Scientist: The target is the transcription termination/antitermination protein NusG from a Lentisphaerota bacterium: MRLGWFVLQTLTGQEQKVQRLLEAKSKELGLDASIGEVLMPTERVTSVKMGKKTTVVKKLFPGYLFIQAAVYEDDGKKRNEPVWSFIKGIQGVIGFLGGEPPREMRAAEVDAICGQVAGVEEKPKPKVDFEPGELVRITDGPFMNSSGVVQSIDHDHGRLTVMVTIFGGETPVDLEYWQVEREVPAAPAPHAAK

The starting minibinder is: SSEREEREEEYLRQYEELRAEFMEASEKFQKSQEELLARMGGTDDEDEKDRLEKEMKREEEEMHKLFIGFAKQFSELRKEFRQ

All the complexes here are modelled, so structures and binding outcomes alike are predictions rather than measurements.

Binder Ala71 rests against target Phe61 and Ile113. How does A71Y affect the bound state?

Colleague: It is predicted to destabilise it severely. No reliable pose emerges, probably because a tyrosine ring needs more room than this hydrophobic spot offers.

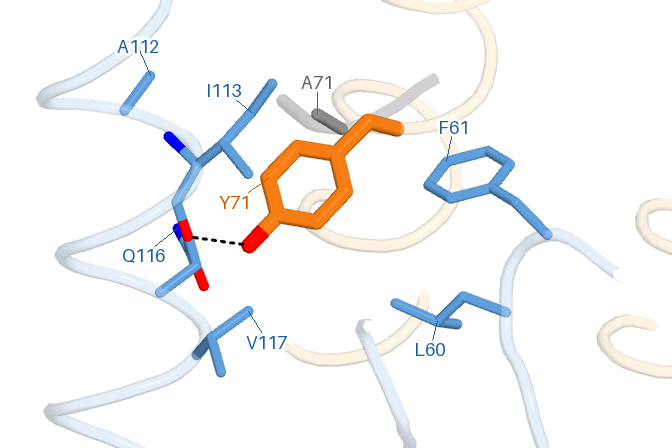
A71Y near target Phe61, Ala112 and Ile113, with the old side chain gray, the new one orange and target residues blue. Each close-up shows one of several predicted models, with close polar atoms joined by dashes; the discussion ignores those that don't recur across predictions.

Scientist: Would A71E, at that same alanine, mature affinity?

Colleague: No, predicted affinity falls sharply, again without a dependable pose. Glutamate likely adds both crowding and the cost of burying a charge.

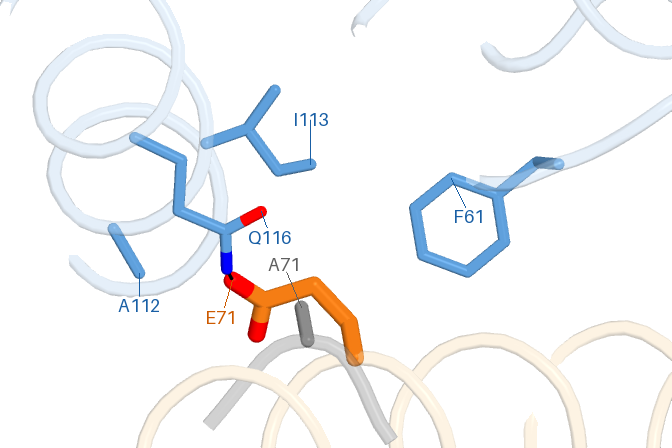
A71E with target Phe61, Ala112, Ile113 and Gln116.

Scientist: Binder Arg4 has no lasting target contact, while Glu60 touches target Gly98 and hydrogen-bonds to the Gly99 backbone. Does R4A+E60M improve binding?

Colleague: No, modelled binding gets worse. Ala4 stays clear of the target, and Met60 lies against both glycines without the hydrogen bond. That loop may prefer a polar partner, though either mutation could be responsible.

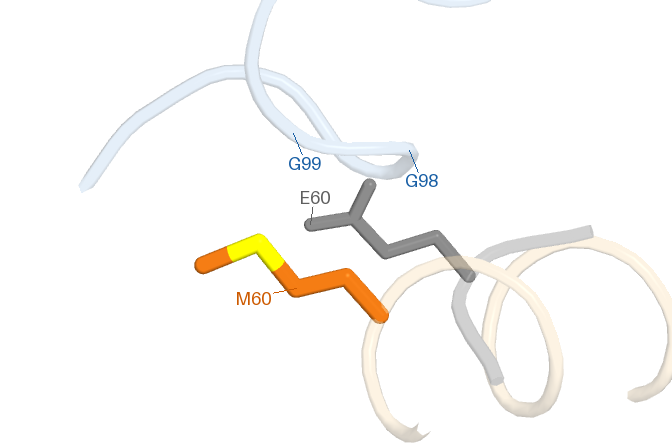
E60M beside target Gly98 and Gly99.

Scientist: Binder Tyr15 contacts target Glu43, Val45, Lys58 and Leu60. Binder Phe67 sits among target Val7, Phe61, Tyr64, Phe66 and Ile113. Is Y15E+F67Y a stronger binder?

Colleague: No, it's predicted to be far weaker, with no trustworthy pose. Glu15 would replace a packing ring with a negative charge near target Glu43, and Tyr67 would bring a hydroxyl into a greasy pocket. Either could do the damage.

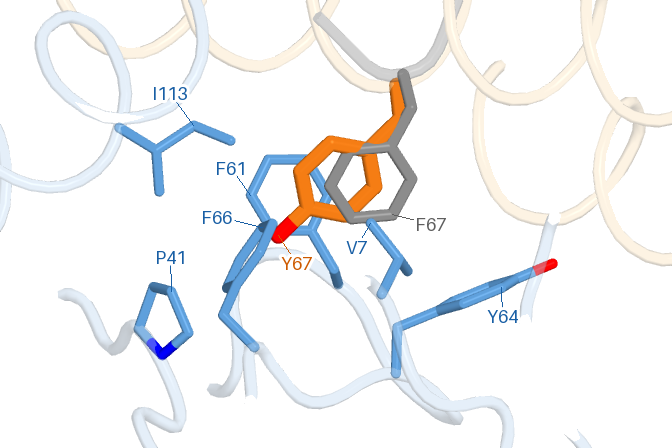
F67Y laid onto the earlier pose, with target Val7, Phe61, Tyr64, Phe66 and Ile113.

Scientist: Binder Arg78 forms a salt bridge with target Glu43. What does R78Q do to the bound state?

Colleague: The prediction is strong destabilisation, and the binder finds no convincing placement. Glutamine is shorter and uncharged, which suggests the salt bridge is an important anchor.

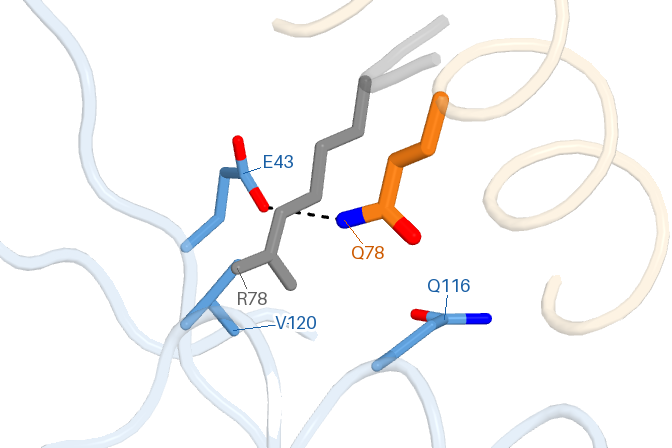
R78Q with target Glu43, Gln116 and Val120.

Scientist: Binder Arg82 also pairs with target Glu43 and hydrogen-bonds to the Arg44 backbone, while Ala71 meets target Phe61 and Ile113. Is A71L+R82Q affinity-maturing?

Colleague: No, it erodes predicted affinity. Leu71 additionally reaches target Phe66, but Gln82 holds no steady contact, and binder Phe22 leaves target Pro62. Crowding at 71 would fit the other substitutions there, although the lost salt bridge could also explain it.

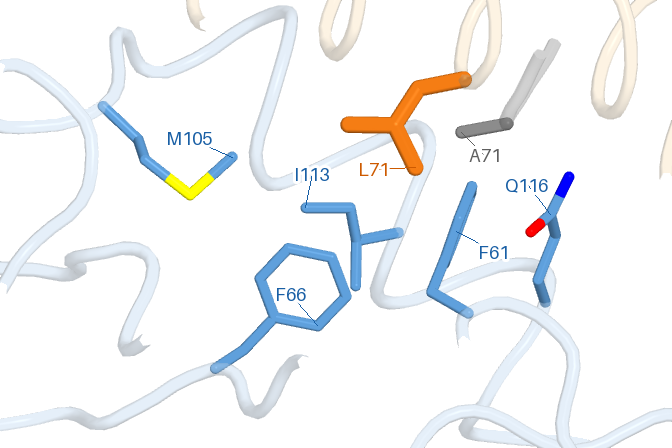
A71L among target Phe61, Phe66, Met105 and Ile113.

Scientist: Binder Glu60 sits against the target's Gly98–Gly99 loop, and binder Glu76 has no regular partner. Does E60S+E76R improve binding?

Colleague: Yes, in the prediction, and it becomes the baseline. Ser60 hydrogen-bonds to both glycine backbones, including a backbone-to-backbone bond with Gly98, while Arg76 remains unengaged. The pose shifts: binder Glu61 and His64 meet target Gly98, Arg78 bonds to the target's Ile113 backbone, and Glu61 loses its salt bridge with target Arg103. A small polar residue may let the loop approach more closely than glutamate or methionine does, but neither mutation is tested alone.

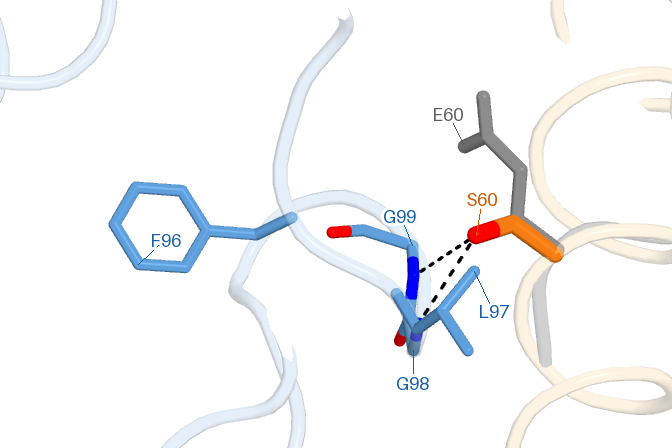
E60S with target Leu97, Gly98 and Gly99, the old binder laid onto the new pose.

Scientist: In this baseline, binder Tyr15 touches target Glu43, Val45 and Leu60. Is Y15F a stronger binder?

Colleague: Yes, it's predicted to be stronger, and it joins the baseline. Phe15 keeps those contacts and adds target Lys58. The ring apparently does the work, and dropping the hydroxyl may suit the nonpolar valine, leucine and lysine stem.

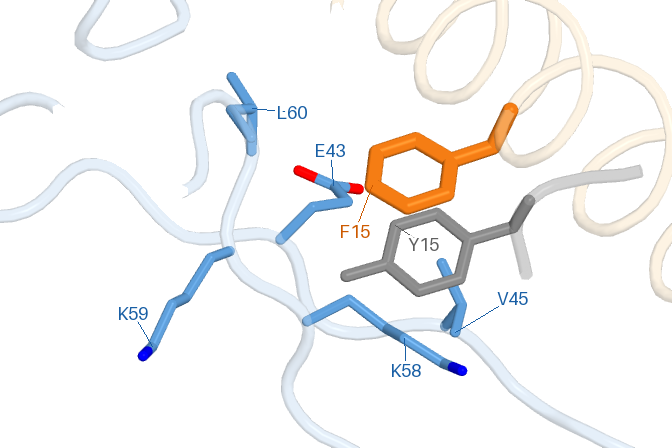
Y15F with target Glu43, Val45, Lys58 and Leu60.

Scientist: Binder Ser75 hydrogen-bonds to the backbone of target Ala112. How would you characterise the effect of S75A on the bound state?

Colleague: The modelled complex is stabilised, so the baseline takes on Ala75 too. The pose adjusts, and the new methyl group nestles against target Ala112. Alanine favors helices and is easier to bury, which plausibly outweighs the lost bond.

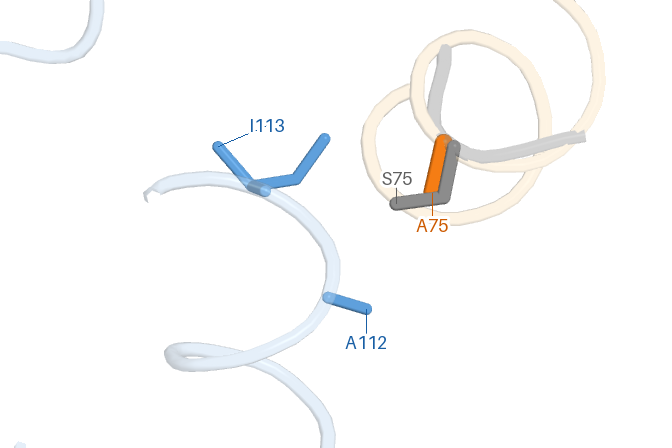
S75A beside target Ala112 and Ile113, the old binder laid onto the new pose.

Scientist: Binder Leu66 makes no consistent target contact, and Phe74 leans on target Leu60 and Phe61. Would L66V+F74H mature affinity?

Colleague: No, computed affinity drops. Val66 stays off the target, while His74 keeps Leu60 but trades Phe61 for Glu43. In the shifted pose, binder Arg82 regains target Glu43, but binder Glu5, Glu8 and Ala75 lose target Val48, Lys53 and Ala112, respectively. Histidine may be too polar for this patch, or valine may weaken the helix.

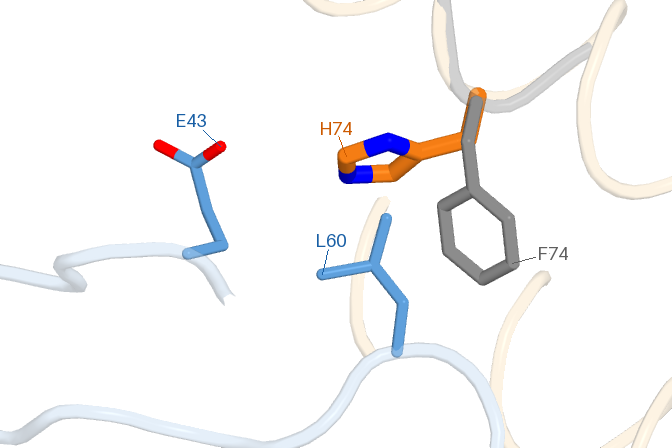
F74H with target Glu43 and Leu60, the old binder laid onto the new pose.

Scientist: Binder Glu21 has no stable contact with the target. Does E21Q help binding?

Colleague: No, predicted binding is worse. Gln21 grazes target Phe143 and Asp174, binder Lys28 reaches target Phe167 and Glu170, and binder Glu17 comes near the like-charged Asp174. That repulsion might contribute, but the contacts give no clear explanation.

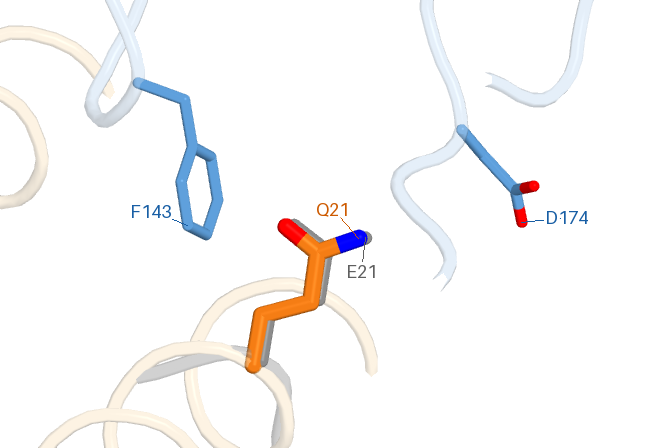
E21Q near target Phe143 and Asp174, the old binder laid onto the new pose.

Scientist: Binder Glu61 now only brushes target Gly98 and Gly99. Is E61K a stronger binder?

Colleague: No, it's expected to bind about as well, so the baseline stays. Lys61 rests on target Gly98, and binder Glu5 loses target Val48. Tolerating a charge reversal suggests this position contributes little.

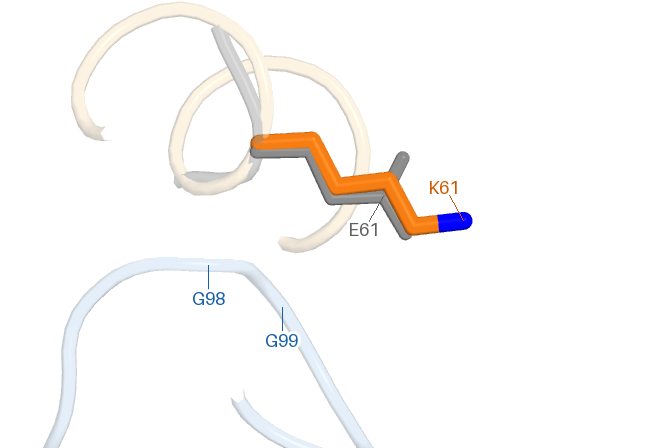
E61K beside target Gly98 and Gly99, the old binder laid onto the new pose.

Scientist: Neither Glu21 nor Lys28 of the baseline holds on to the target. How does E21Q+K28L affect the bound state?

Colleague: The model has it destabilised. Gln21 skims target Phe143, Val173 and Asp174, and Leu28 settles against target Phe167, Gly169 and Thr171. Binder Phe29 and Ser32 also meet Phe167, but the pose moves and Ser60 loses its bonds to the target's glycine loop. The new patch may come at that loop's expense. E21Q is already unfavorable alone, so we can only say that K28L doesn't rescue it.

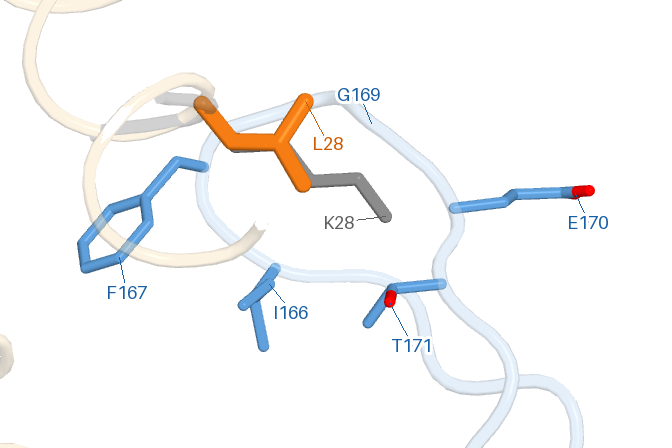
K28L with target Phe167, Gly169 and Thr171, the old binder laid onto the new pose.

Scientist: Binder His64 contacts target Leu97, Gly98 and Arg103, while the terminal Gln83 has no fixed partner. Is H64D+Q83T affinity-maturing?

Colleague: No, predicted affinity declines. Thr83 stays free, and Asp64 forms a salt bridge with target Arg103 but gives up Gly98. As the pose shifts, binder Glu17 pairs with target Arg159, yet Ser60 loses its backbone-to-backbone bond, and binder Ile68 and Ala75 leave target Met105 and Ala112. The new ion pairs seemingly don't repay the lost fit, though the two mutations can't be separated.

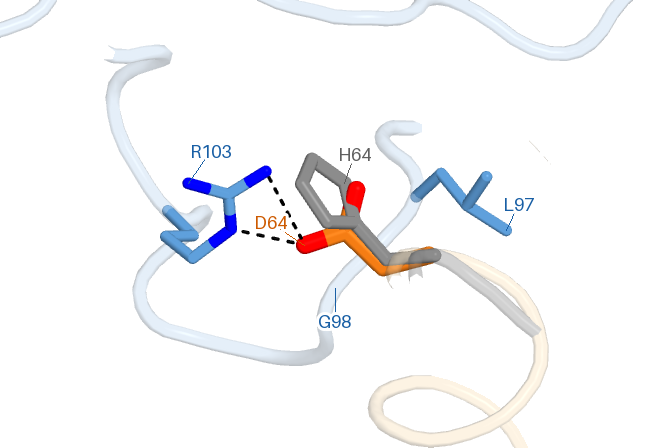
H64D with target Leu97, Gly98 and Arg103, the old binder laid onto the new pose.

Scientist: Binder Phe67 is now surrounded by target Val7, Phe61, Tyr64, Phe66 and Leu97. Does F67I improve binding?

Colleague: No, the prediction is roughly neutral. Ile67 retains the three aromatic partners and loses Val7 and Leu97. The pose shifts, loosening some contacts with target Gly98 and Met105, while binder Met63 reaches target Tyr64 and binder His64 bonds to target Glu109. The pocket seems to accept a hydrophobic side chain without a ring.

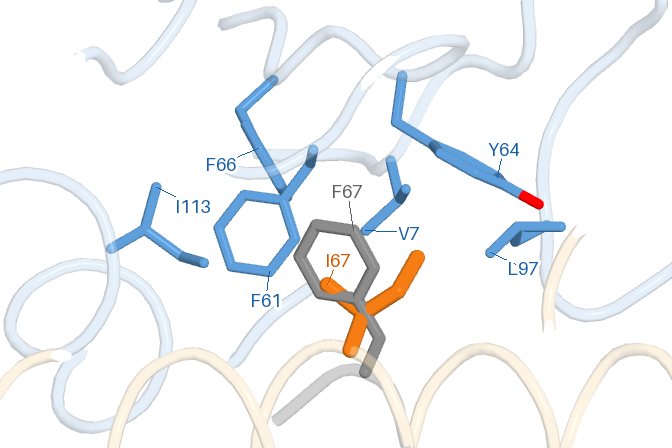
F67I among target Val7, Phe61, Tyr64, Phe66 and Leu97, the old binder laid onto the new pose.

Scientist: Binder Gln73 doesn't steadily touch the target. Is Q73S a stronger binder?

Colleague: No, modelled binding is about the same. Ser73 just grazes target Gly141 and Pro142. Binder Glu17 pairs with target Arg159 while nearing the like-charged Asp174, whose backbone bonds to binder Glu21. These peripheral contacts appear to add little overall.

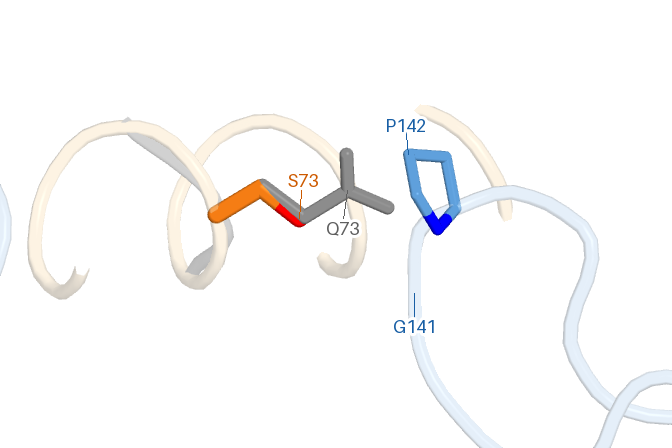
Q73S near target Gly141 and Pro142, the old binder laid onto the new pose.

Scientist: Binder Lys57 makes glancing contact with target Gly99 and Glu100. What does K57N do to the bound state?

Colleague: Its predicted stability is essentially unaltered. Asn57 lies against target Gly99 and hydrogen-bonds to the Glu100 backbone, but such a bond at the rim may merely replace one with water.

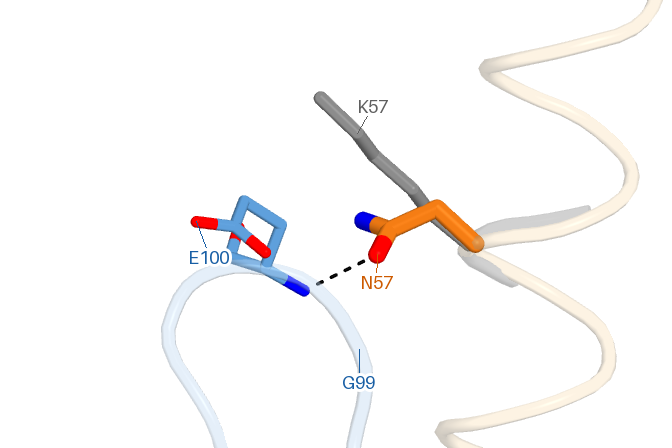
K57N beside target Gly99 and Glu100.

Scientist: Which design comes out best overall?

Colleague: The baseline carrying Y15F+E60S+S75A+E76R, which has a confidently modelled interface and is predicted to bind far better than the start. Its sequence is: SSEREEREEEYLRQFEELRAEFMEASEKFQKSQEELLARMGGTDDEDEKDRLEKEMKRESEEMHKLFIGFAKQFARLRKEFRQ

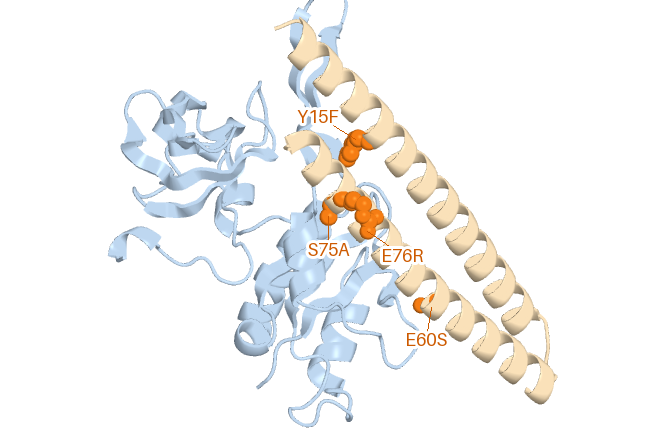
The whole final complex, with the target pale blue, the binder pale orange and side chains that differ from the start as orange spheres.

Scientist: So what does this target want from a binder?

Colleague: The predictions favor a hydrophobic core on the target surface around Leu60, Phe61, Tyr64 and Phe66, supplied by binder Phe22, Phe74 and either phenylalanine or isoleucine at 67. Beside it, they prefer phenylalanine to tyrosine at binder position 15, against target Val45 and Lys58, and small alanines at 71 and 75, facing target Ile113 and Ala112.

The favored polar anchors are binder Arg78, paired with target Glu43, and probably Ser60 and His64 along the target's Gly98 loop. Binder positions 57, 61 and 73 tolerate the changes tried without benefiting.

The predictions argue against bulk or charge at binder position 71, neutralising Arg78 or Glu21, and probably putting polar groups into the core. Extra contacts at the edge bring no predicted gain here, particularly when the pose shifts and existing packing or backbone bonds give way.